# Reading a minibinder's interface with NIF3

The binder covers a mixed surface of helices and loops on NIF3, the NGG1p interacting factor from Gammaproteobacteria. That surface includes a helix rich in alanine and glycine, a stretch of prolines and histidines, and a loop carrying serine and valine.

Target sequence: MNRVALYRVVVFVPSAALGAVKQGILAVDALAAGDYEHGMWWSAPGFEQFRPRVGASPVQGEAGRTEVVDSVRLEFCLPRDPQRLQRIFEQGIVPHHPWQVPVVQVEEIELLLADA

Starting binder, a helical design of 93 residues: SMKELKIKIAEEIIGEYEEKSKKLLEKVAPLQAAVNILDQALQENEGDDEKEEILEALMKIVLDMIAALNEELFKQAREQKKVNDILAEVEAQ

All structures and substitution effects here come from computation, not measurement. Each mutant is compared with the parent sequence, meaning the best design so far, and every substitution is in the binder.

## Along the binder's two helices

V to I at position 35 weakens predicted binding. The valine rests against target G19 and A20, whereas the mutant cannot be placed reliably. Isoleucine's branched shape may fit poorly so close to the target helix.

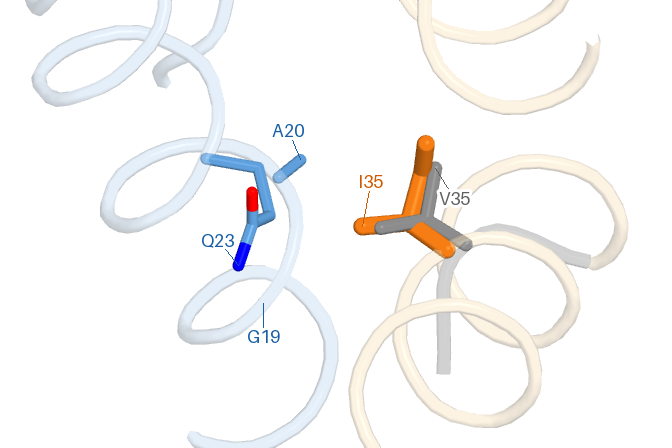
V to I at position 35 near target G19, A20 and Q23, with the old side chain gray, the new one orange and target residues blue. In every panel, a dashed line is a polar contact in that particular model; the discussion ignores those that don't recur across predictions.

L to V at position 25, together with R to N at position 78, ranks far worse. Binder L25 only grazes target V59 and binder R78 has no consistent partner, so the contacts do not explain why the binding mode becomes uncertain.

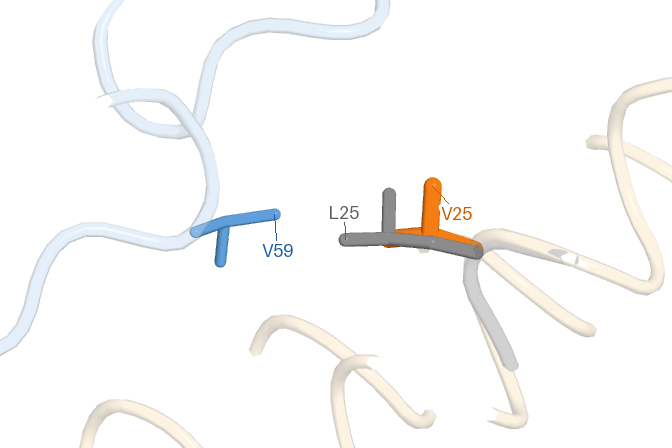
L to V at position 25 near target V59, overlaid on the parent's pose.

With R to Y at position 78 and K to T at position 81, computed binding drops sharply. Binder K81 has a backbone hydrogen bond with target S57, and the mutant has no dependable placement. Threonine may unsettle the helix, but either substitution could be responsible.

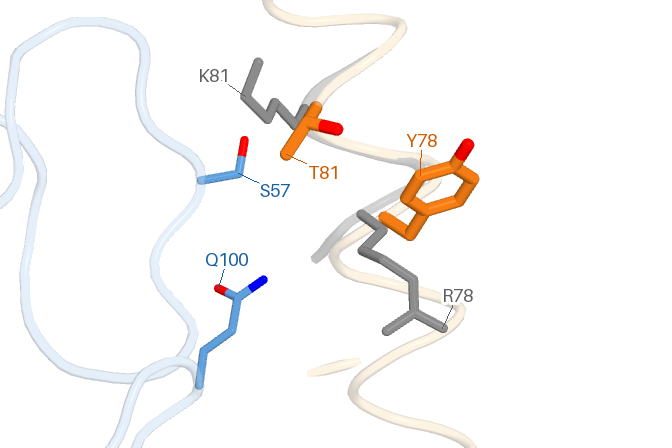
R to Y at position 78 and K to T at position 81 near target S57 and Q100, on the parent's pose.

A to V at position 67 gives a much poorer predicted binder, with no clear docking arrangement. The alanine's methyl group sits against target P95, where there may be no room for a branch.

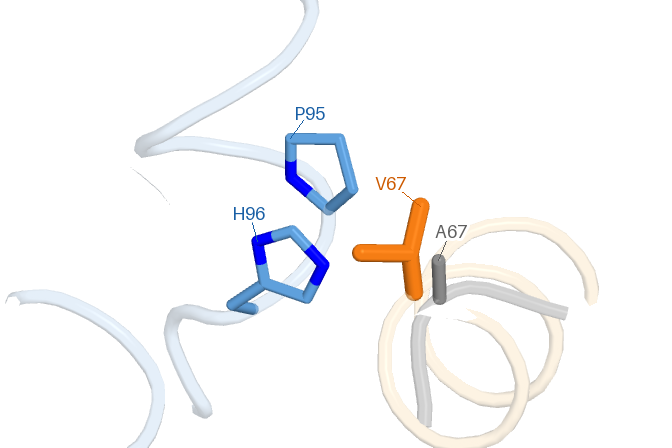
A to V at position 67 near target P95 and H96, on the parent's pose.

A to I at position 67 also ranks far worse and leaves the complex uncertain. Both results suggest that the approach to target P95 suits a small, helix-friendly residue.

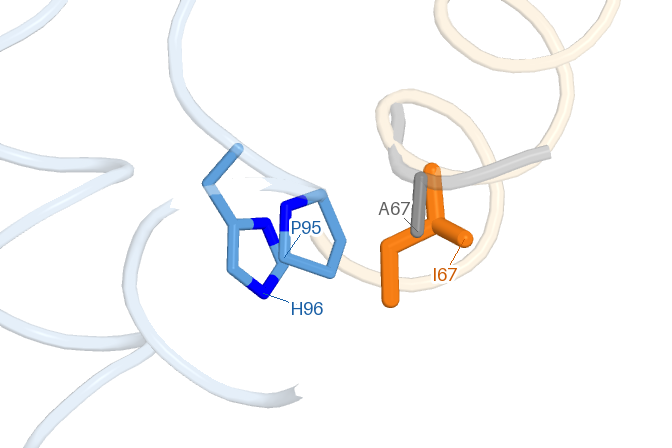
A to I at position 67 near target P95 and H96.

Q to L at position 32 makes predicted binding much weaker. Glutamine touches target A17, while the mutant finds no convincing fit. Losing a side chain that can hydrogen bond may matter, although the parent shows no such bond to the target.

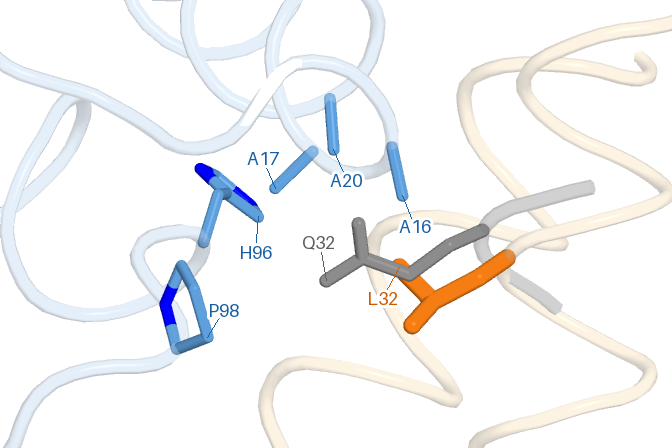
Q to L at position 32 near target A17, A20 and H96, on the parent's pose.

R to L at position 78 sends computed binding far down, again without a reliable complex. Changing this arginine alone is therefore costly, and its loss could account for both earlier double mutants. It makes no steady contact with the target, so the reason is unclear.

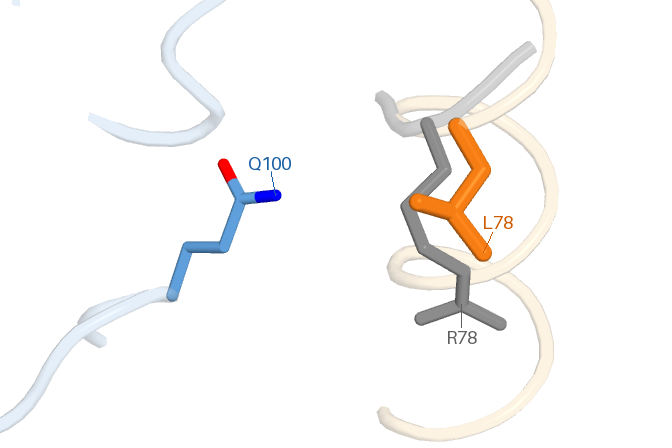
R to L at position 78 near target Q100, on the parent's pose.

Combining L to W at position 25 with N to W at position 70 ranks far worse. Binder N70 hydrogen bonds to the backbone of target P95 and H97, and the mutant cannot be positioned with confidence. A bulky indole probably cannot reproduce those bonds, though neither tryptophan is tested alone. The starting design remains the parent sequence.

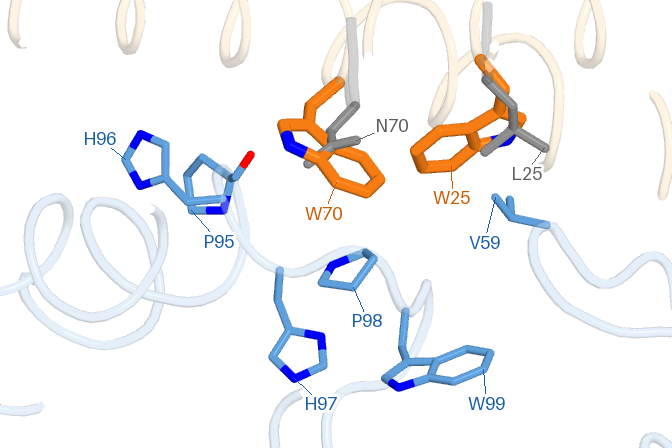
L to W at position 25 and N to W at position 70 near target V59, P95 and H97, on the parent's pose.

## The target's serine and valine loop

N to K at position 84 strengthens predicted binding. Asparagine hydrogen bonds to target S57, while lysine bonds to the backbone of target A56. Its long, flexible side chain plausibly suits an exposed loop carbonyl. Although binder L63 loses a backbone hydrogen bond with target H96, this mutant becomes the parent sequence.

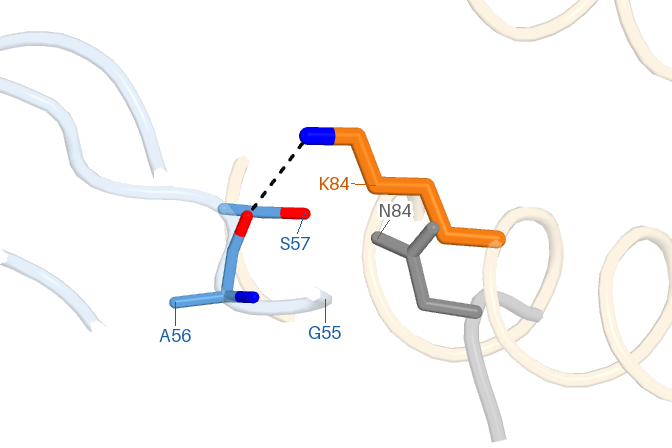
N to K at position 84 near target G55, A56 and S57.

## The target's alanine-rich helix and neighboring histidines

Q to Y at position 32 ranks better and is carried forward. In this parent, glutamine touches target A16 and A17. Tyrosine lies against target A17, A20, H96 and P98 and hydrogen bonds to the H96 backbone, bridging two parts of the surface. Binder N36 also gains bonds to the backbone of target A16 and G19. A broad ring with a polar tip may supply what leucine could not.

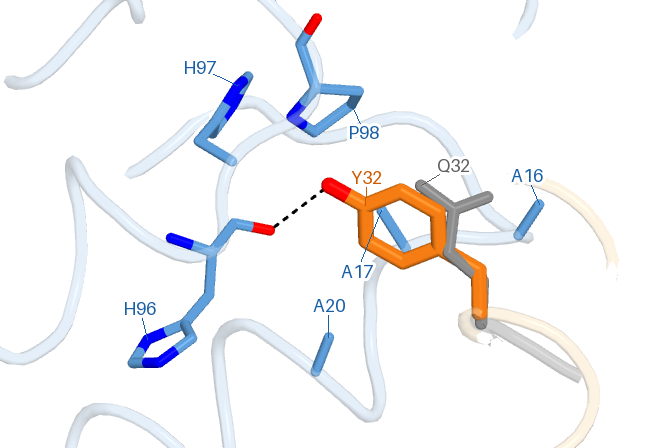
Q to Y at position 32 near target A17, A20, H96 and P98.

M to Q at position 59 lowers computed binding. Both side chains meet target Q23, but binder Y32 loses contact with target H96, and binder K84 with target S57. The less polar methionine may seat the binder better, and it stays.

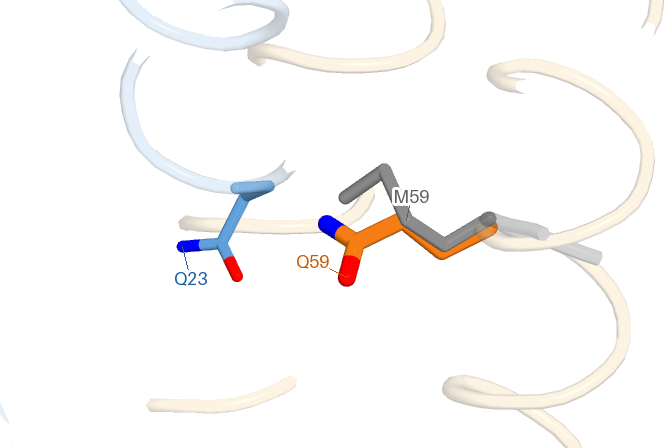
M to Q at position 59 beside target Q23.

S to K at position 21, paired with V to A at position 35, yields a better predicted binder and the next parent sequence. Serine has no regular target partner, whereas lysine hydrogen bonds to the backbone of target P58. Alanine keeps valine's contact with target A20 but gives up G19. Binder N36 adds a bond to the target S15 backbone, and binder D39 and I66 now touch target G19 and H96, respectively, while binder K84 loses contact with target S57. The gain cannot be assigned to either substitution alone.

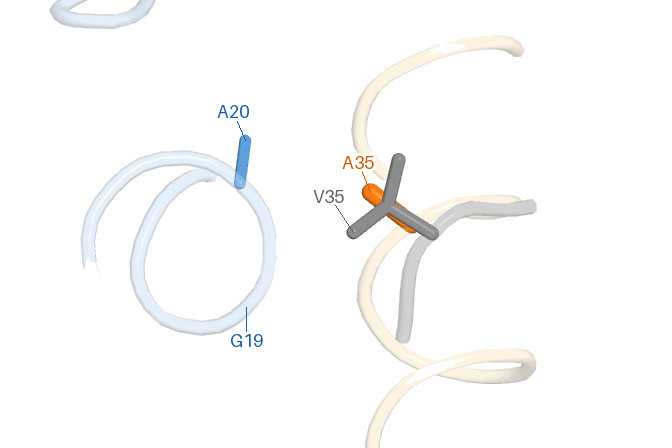
V to A at position 35 beside target G19 and A20.

With Y to E at position 32 and L to G at position 63, predicted binding is far weaker and no trustworthy complex emerges. The pair removes both the tyrosine bridge and leucine's contacts with target A20, Q23 and H96. Glutamate may bury a charge, and glycine may leave a cavity or loosen the helix, but their effects are not separated.

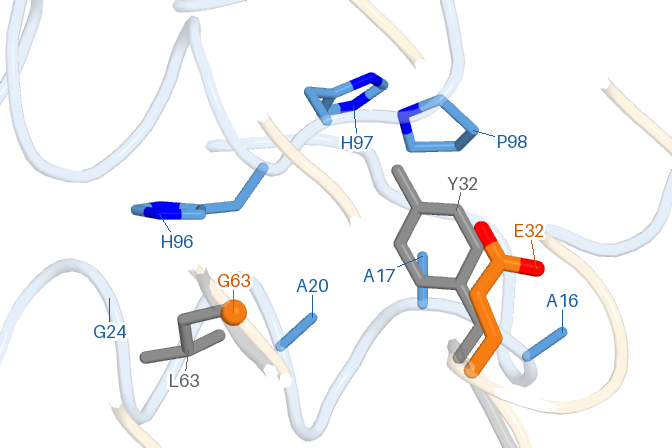
Y to E at position 32 and L to G at position 63 near target A20, H96 and P98, on the parent's pose.

## Around target V59

L to K at position 25 plus L to A at position 73 ranks about the same, so the parent sequence stays. Lysine trades a glancing contact with target V59 for a hydrogen bond to target Q60, while alanine keeps little of binder L73's contact with target V59. The effects may cancel, or both may be small.

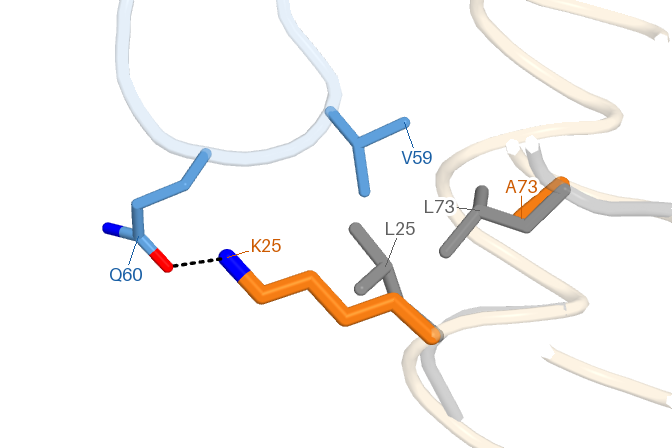
L to K at position 25 and L to A at position 73 near target V59 and Q60.

L to T at position 73 leaves computed binding essentially unchanged and is not kept. Threonine still rests against target V59, suggesting that this contact does not require a large hydrophobic residue.

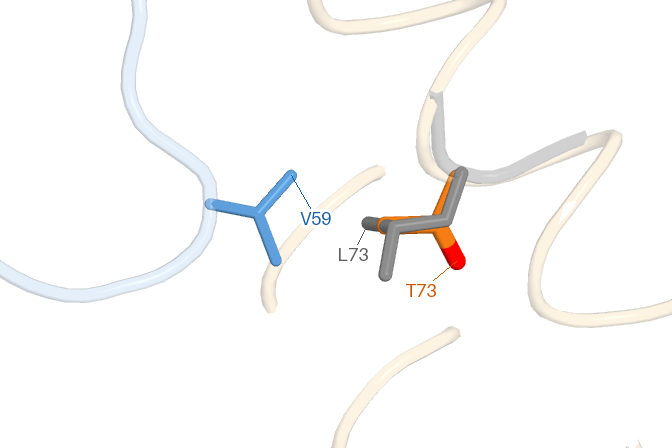
L to T at position 73 beside target V59.

## Around target G19

A to M at position 35 gives a comparable predicted binder, and alanine stays. Methionine extends the contact from target A20 to G19 and Q23, and binder L63 picks up target G24, with no evident benefit. Size alone thus seems not to explain the isoleucine result. Flexibility, or the different parent, may matter.

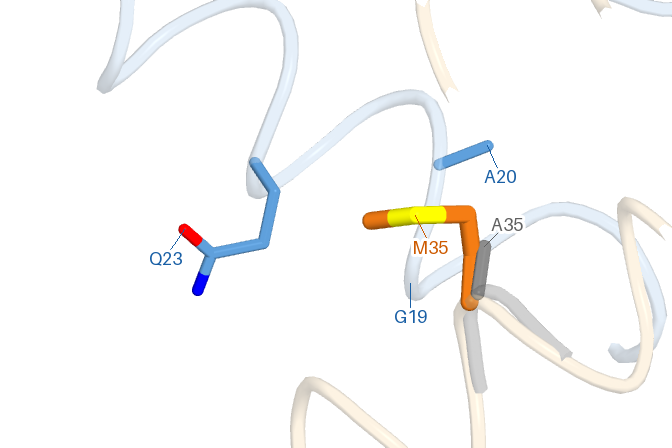
A to M at position 35 near target G19, A20 and Q23.

N to Q at position 36 holds predicted binding about level and is not adopted. Asparagine hydrogen bonds to the backbone of target S15, A16 and G19. Glutamine keeps the bonds to S15 and G19 and leans against A16, so either amide appears to serve.

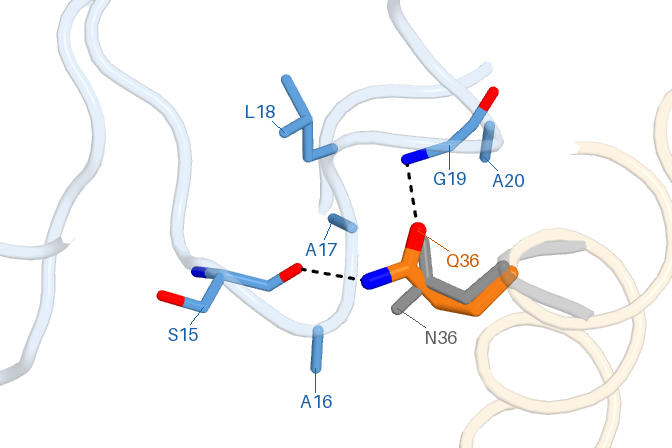
N to Q at position 36 near target S15, A16 and G19.

## The whole interface

The best design ranks far better than the start. It carries S to K at position 21, Q to Y at position 32, V to A at position 35 and N to K at position 84.

Final sequence: SMKELKIKIAEEIIGEYEEKKKKLLEKVAPLYAAANILDQALQENEGDDEKEEILEALMKIVLDMIAALNEELFKQAREQKKVKDILAEVEAQ

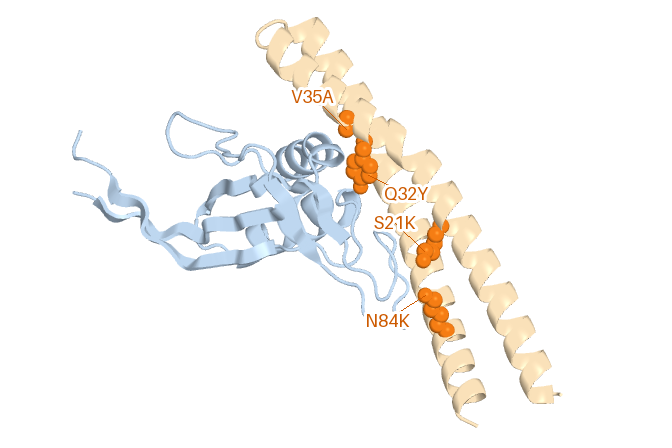
The final complex, with the target pale blue, the binder pale orange and side chains that differ from the start as orange spheres.

The predictions favor a binder that bridges the target's alanine-rich helix and its histidine stretch while hydrogen bonding to exposed backbone. Tyrosine at binder position 32 does both. Around it, the best design has hydrophobic M59, L63 and I66, a small A67, and amides at positions 36 and 70. Binder D39 forms a salt bridge with target K22, and binder F74 covers target V59, P98, W99 and Q100, though neither position is varied.

Along the target loop, the predictions favor lysine at binder position 84, and lysine at 21 in combination with alanine at 35. Binder position 73 tolerates threonine, 35 methionine and 36 glutamine.

The binder substitutions to avoid, on these predictions, are valine or isoleucine at 67, isoleucine at 35, leucine at 32, glutamine at 59, and stripping out Y32 and L63 together. They also favor keeping binder R78, even though it has no steady contact with the target.